Scientist: The target is a SpoVT-AbrB domain-containing protein from Betaproteobacteria: MATLASLKLVAAKKPTNQPPVVQRRNKLSSKVFEQIQLAHAQSRGESYAPTKNKTVTSTGGERVVVTVPKRIKPWWFVAENGKCCIAIRYGAKVIELAKGKTAIEVANPDALIEALEAVNVAVLAGELDSQIEAVSGQLRSGFLK

The starting minibinder is: SPEDREFLSAAELFVKSMPVPEDVDPFVARYGADRPLVREFREYYMNGRSDDEIEDFIEENRQ

Co-folded model of the target and the binder:
Amino acid sequence: MATLASLKLVAAKKPTNQPPVVQRRNKLSSKVFEQIQLAHAQSRGESYAPTKNKTVTSTGGERVVVTVPKRIKPWWFVAENGKCCIAIRYGAKVIELAKGKTAIEVANPDALIEALEAVNVAVLAGELDSQIEAVSGQLRSGFLK
Amino acid sequence: SPEDREFLSAAELFVKSMPVPEDVDPFVARYGADRPLVREFREYYMNGRSDDEIEDFIEENRQ
């Protein structure tokens, strides 16, 4: 059990809310991180089964919190040419990583993890901001009319 | 209610757009921000609940 004395104590303050563009980067990066964990588990022949909390109504009508499995679908698939490909998803939409390019082709499980890690670095560096805005902007315009 | 069912259908698509908190108020305003179900939905975002938790909230309220 950690004690207060064993912790690094600092004089830090929580920064002001981040701009929406940075928040979108962080949301995508969180999903890429999940895919990286899933890929690691697959390479070891294991399952990746994180949990989440869910509020449900008990038989007595009381709202209670239970722990349930979080289900994560892989972003990779076998294309028609037999090659493994990764589609980077922002919510329900696939990001067009470059003009006309909607997938990353990989040769093996290690290349899968390396590609996902490279995408995560690019996302956090802002290199995909235009692509993220394109898919998120289309969805927002459908709700704001 | 029919209005609640309409809202929940739209909310499912909204969550799948991976919105940020800034996106929420324009969305809920279309469905009546003071309606109890809509207000509860908004509070999930304001309290930092995950998209997965919000999807579960939507599904629970469809039943």

All structures and outcomes here are model predictions, untested by experiment.

Hypothetically, would L to M at position 13, where the binder's first helix rests against target F143, make binding worse or better?

Colleague: Neither, by prediction. Methionine still meets F143, suggesting that either greasy side chain serves, though binder K16 loses its backbone hydrogen bond with target A92. The starting design remains the running best.

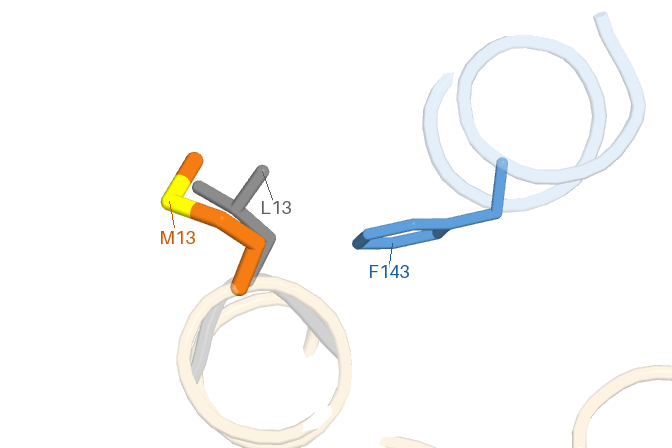
L to M at position 13 near target F143, with the old side chain gray, the new one orange and target residues blue. Only one of the repeated predictions is pictured each time, with dashes for its possible hydrogen bonds; the text counts only contacts that most of the models share.

Scientist: Give me a call on V to Y at position 20, a loop residue lying against target Q23 and R24: keep, cut, or indifferent?

Colleague: Cut; predicted binding worsens sharply. The mutant has no reliable placement on the target. Perhaps a site that fits a compact valine lacks room for an aromatic ring.

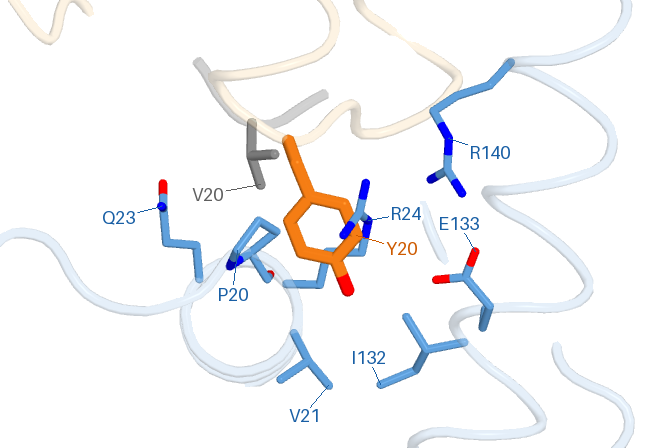
V to Y at position 20, overlaid on the earlier pose, near target Q23 and R24.

Scientist: F27, in the binder's second helix, also touches target F143. Does the binder bind better with F to I at position 27?

Colleague: No, it is predicted to be about the same, so F27 stays. Isoleucine only grazes F143, and binder R30 loses its hydrogen bond to that residue's backbone. Apparently these contacts can loosen at little cost.

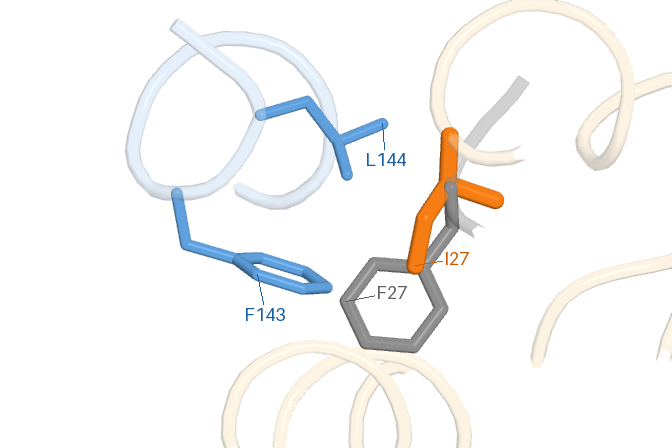
F to I at position 27, with target F143 and L144.

Scientist: Binder R30 lies against target F143 and L144 and hydrogen-bonds to the backbone of F143 and K145. With R to W at position 30, does the mutant hold on as well as before?

Colleague: No, it is expected to hold on far less well, with no dependable pose. A rigid indole probably cannot reproduce arginine's reach and hydrogen bonding at the target's tail.

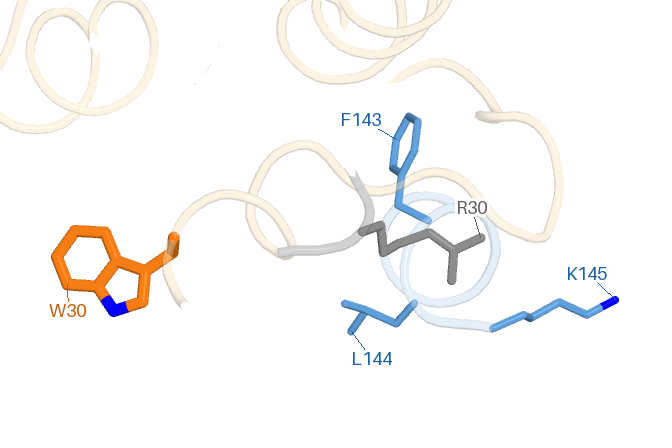
R to W at position 30, overlaid on the earlier pose, near target F143, L144 and K145.

Scientist: Back to the leucine beside target F143. Tell me whether L to F at position 13 loses or gains affinity relative to the running best.

Colleague: Neither gain nor loss is predicted, and leucine stays. Phenylalanine contacts F143 just as leucine and methionine do, so this position seems to accept varied hydrophobic shapes.

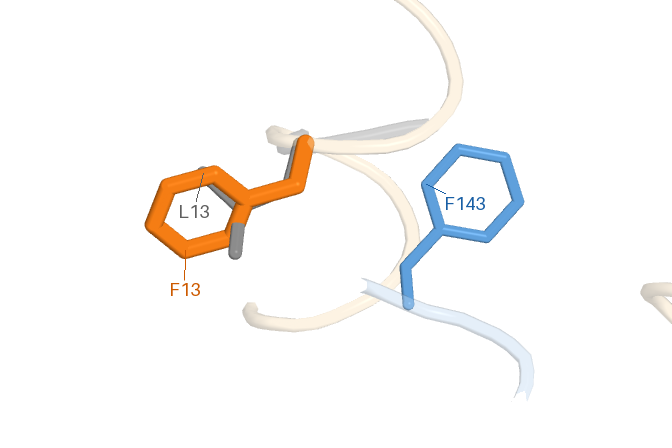
L to F at position 13, with target F143.

Scientist: Binder M18 nestles among target K27, K31, Y90 and G91, its backbone hydrogen-bonded to Y90. Would M to S at position 18 make binding worse or better?

Colleague: Better, in the prediction, making this the running best. Serine keeps the Y90 contact and backbone bond, and hydrogen-bonds to K27. Elsewhere, binder E22 gains a hydrogen bond to target Q23, and binder D52 a salt bridge with target K31. These polar gains may outweigh the lost packing.

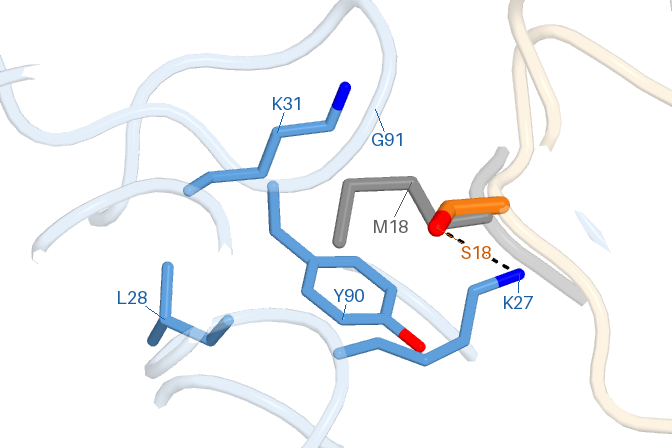
M to S at position 18, with target K27, K31, Y90 and G91.

Scientist: Next come E to M at position 22, D to Q at 23 and R to H at 49. The glutamate contacts target P20 and Q23, the aspartate pairs with target R24, and the arginine skims target N53 and T55. Keep, cut, or indifferent?

Colleague: Cut; computed binding is much worse, and no convincing complex forms. Losing the salt bridge to R24 is a plausible cause, but the three substitutions cannot be separated.

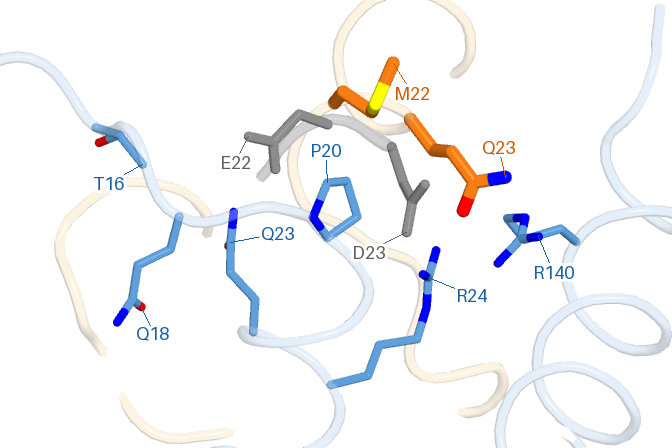
E to M at position 22 and D to Q at 23, overlaid on the earlier pose, near target P20, Q23 and R24.

Scientist: The backbone of binder P19 hydrogen-bonds to target K27. Is binding better with P to M at position 19?

Colleague: Yes, it is predicted to be better, and this becomes the running best. Methionine reaches target L139 and R140, and the pose shifts. Binder S17 now meets target F143, while binder S18 and V20 settle against K27. The hydrogen bonds from binder K16, S18 and E22 to target A92, K27 and Q23, respectively, disappear. Covering more nonpolar surface probably repays those losses, and removing proline may free the loop.

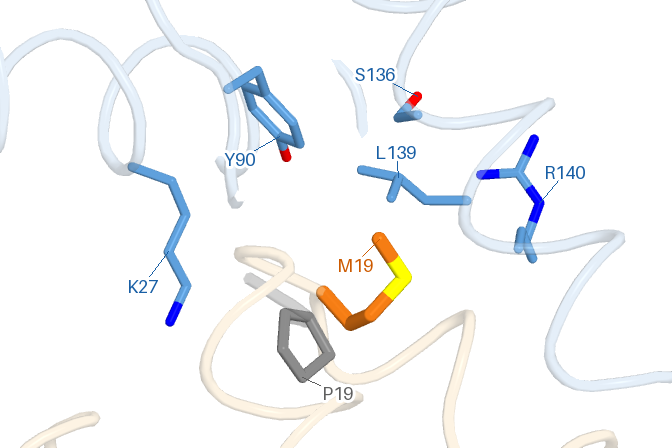
P to M at position 19, with target K27, L139 and R140.

Scientist: Binder E22 now touches target P20 and forms a salt bridge with target R24. With E to R at position 22, does the mutant still hold on as well?

Colleague: Yes, just as well in the model, so the running best is unchanged. Arginine lies against target P20 and Q23, with a backbone hydrogen bond to Q23. Binder S18, P21 and D51 gain contacts with target G91, T16 and K31, respectively, which may offset the lost salt bridge.

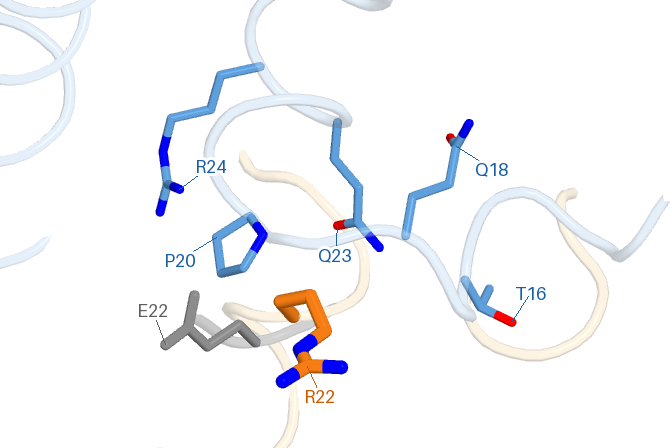
E to R at position 22, with target P20, Q23 and R24.

Scientist: Take F to Y at position 14, R to K at 30 and D to E at 56. The phenylalanine touches target F143, the arginine engages target residues 143 to 145, and the aspartate leans on target K54. Is affinity lost or gained?

Colleague: The mutant loses a great deal of predicted affinity. Tyrosine still meets F143, and glutamate adds hydrogen bonds to target T55, but lysine keeps only the bond to F143's backbone. A looser hold on the tail or a poorly accommodated tyrosine hydroxyl could be responsible; neither is isolated here.

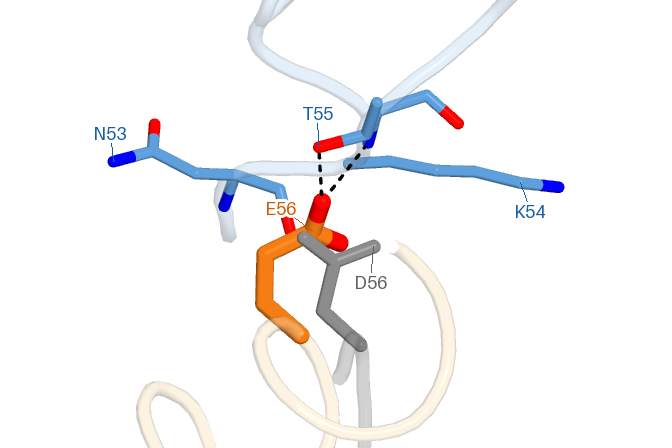
D to E at position 56, with target N53, K54 and T55.

Scientist: Consider M to W at position 19, F to V at 27 and D to W at 52. The methionine contacts target L139 and R140, the phenylalanine target F143, and the aspartate target K52 and, through a salt bridge, K70. Would binding be worse or better?

Colleague: Far worse, by prediction, with no trustworthy pose. Crowding at 19, reduced packing at 27 and lost charge pairing at 52 could each contribute.

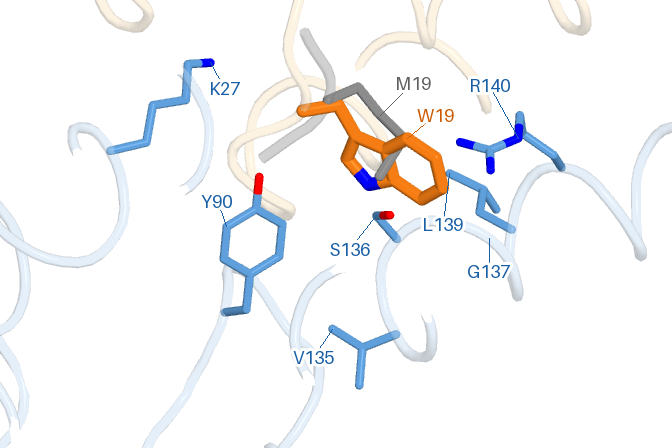
M to W at position 19, with target S136, L139 and R140.

Scientist: Give me a call on M to T at position 19, F to R at 27 and D to K at 56. The old residues touch target L139 and R140, F143, and K54, respectively.

Colleague: Cut; modelled binding worsens greatly, and the binder's placement is uncertain. Threonine lacks methionine's reach, and added positive charge probably suits this lysine- and arginine-rich surface poorly, though no single substitution can be blamed.

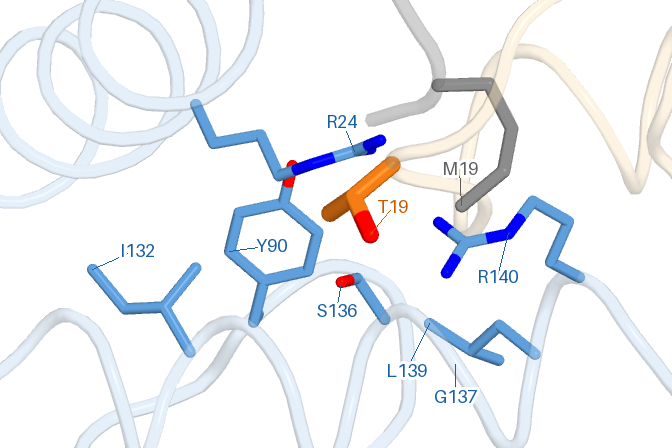
M to T at position 19, overlaid on the earlier pose, near target L139 and R140.

Scientist: Binder D23 forms salt bridges with target R24 and R140. Does the binder do better with D to N at position 23?

Colleague: No, predicted binding is far worse, without a credible bound arrangement. Asparagine is nearly the same size but neutral, which strongly suggests that these arginines need a negative charge beside them.

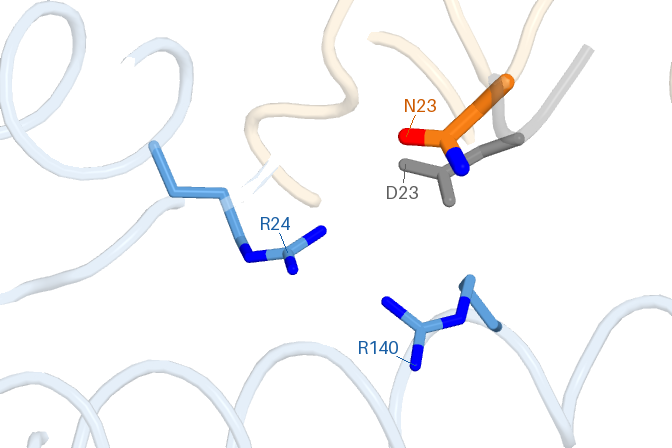
D to N at position 23, with target R24 and R140.

Scientist: With F to R at position 14, replacing a ring that sits against target F143, does the mutant hold on as well as before?

Colleague: No, its expected hold is much weaker, and the model cannot place it reliably. Arginine likely puts a charge where nonpolar packing is needed. The earlier mutant containing tyrosine here fits that reading without proving it.

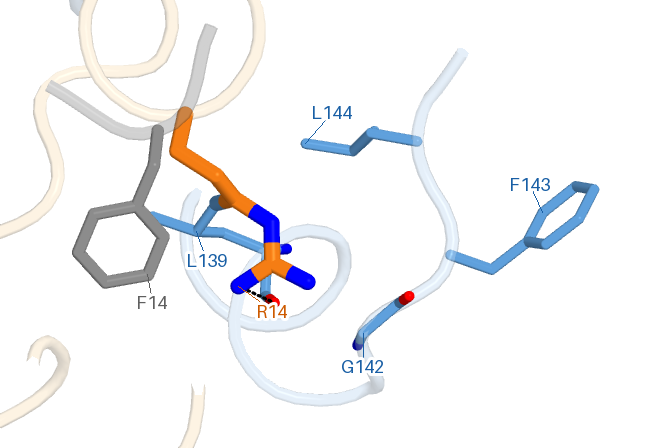
F to R at position 14, with target L139 and F143.

Scientist: Tell me whether M to Q at position 19, the residue against target L139 and R140, loses or gains affinity.

Colleague: It loses heavily in computed affinity, and no clear pose emerges. Glutamine has similar length but a polar tip, so methionine's hydrophobic character appears to matter.

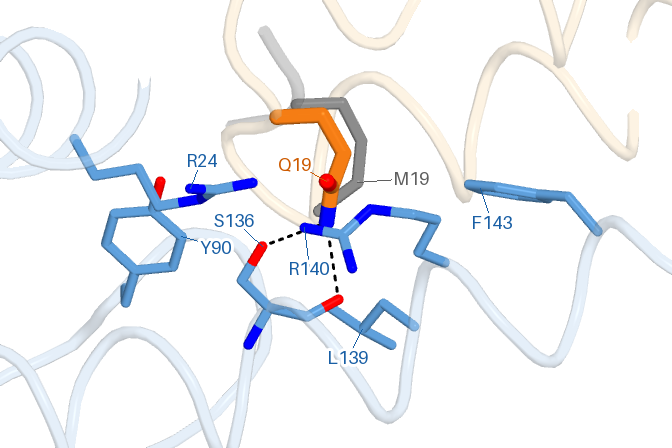
M to Q at position 19, with target L139, R140 and F143.

Scientist: Now S to E at position 17, S to M at 18 and D to E at 52. Binder S17 touches target L139 and F143, binder S18 target K27 and Y90, and binder D52 target K52 and K70. Would these make binding worse or better?

Colleague: Better, as predicted by the model, and all three enter the running best. Binder E17 keeps serine's contacts and hydrogen-bonds to the backbone of target A92. Binder M18 spreads across target K27, L28, K31, Y90 and G91, retaining the backbone bond to Y90, while binder E52 merely brushes K70. Serine beat methionine at 18 earlier, so either methionine fits better beside binder M19 or the other substitutions supply the gain.

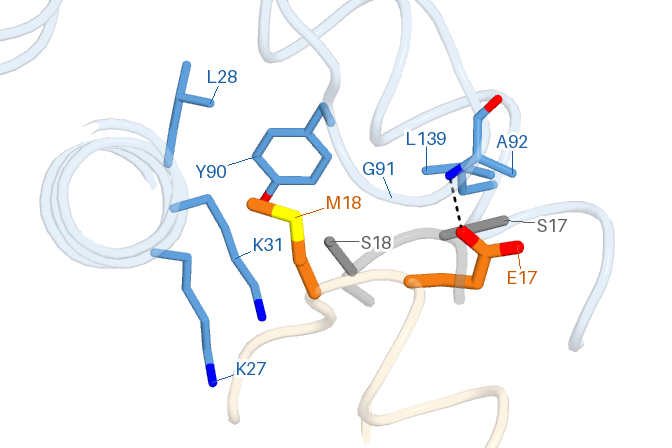
S to M at position 18 and S to E at 17, with target K27, L28, Y90, A92 and L139.

Scientist: What about K to Y at position 16, M to W at 19 and D to Y at 51? The lysine grazes target G91, the methionine contacts target L139, R140 and F143, and the aspartate forms a salt bridge with target K27. Keep, cut, or indifferent?

Colleague: Cut; predicted binding drops steeply, leaving no well-defined complex. Both mutants with tryptophan at 19 fare badly, hinting at excess bulk, but both also remove a salt bridge, so the cause stays open.

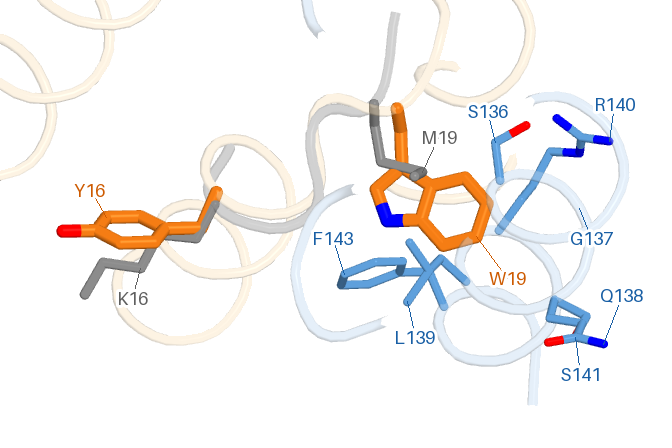
M to W at position 19 and K to Y at 16, overlaid on the earlier pose, near target L139, R140 and F143.

Scientist: Which design is best overall?

Colleague: The one with S to E at position 17, P to M at 19 and D to E at 52, position 18 having returned to methionine. It is predicted to bind far better than the start, with a confidently modelled interface: SPEDREFLSAAELFVKEMMVPEDVDPFVARYGADRPLVREFREYYMNGRSDEEIEDFIEENRQ

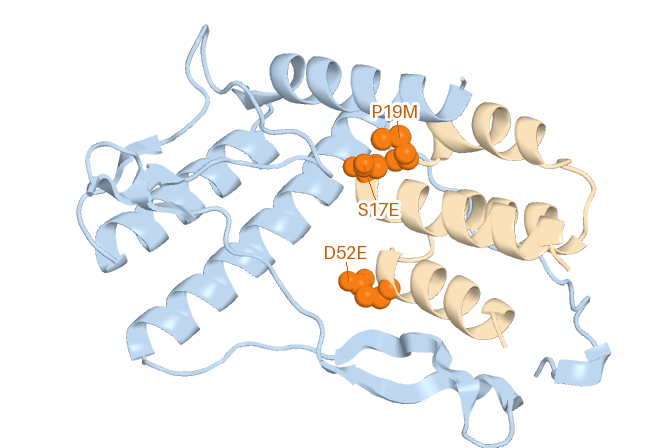
The final complex, with the target pale blue, the binder pale orange and side chains that differ from the start as orange spheres.

Scientist: What does this target want from a binder?

Colleague: The predictions favor hydrophobic packing flanked by well-placed charges. In the binder's loop, that means methionine at 19 against target L139, R140 and F143, and compact valine at 20. Position 18 bonds to target Y90 through its backbone as either serine or methionine. Around target F143, they favor phenylalanine at binder position 14, while 13 and 27 tolerate other hydrophobic residues.

They also favor aspartate at 23 for target R24 and R140, and arginine at 30 for the backbone of the target's tail, whereas 22 accepts either charge. They argue against large aromatics at 20 or 30, a polar residue at 19, a positive charge at 14 and neutralizing 23.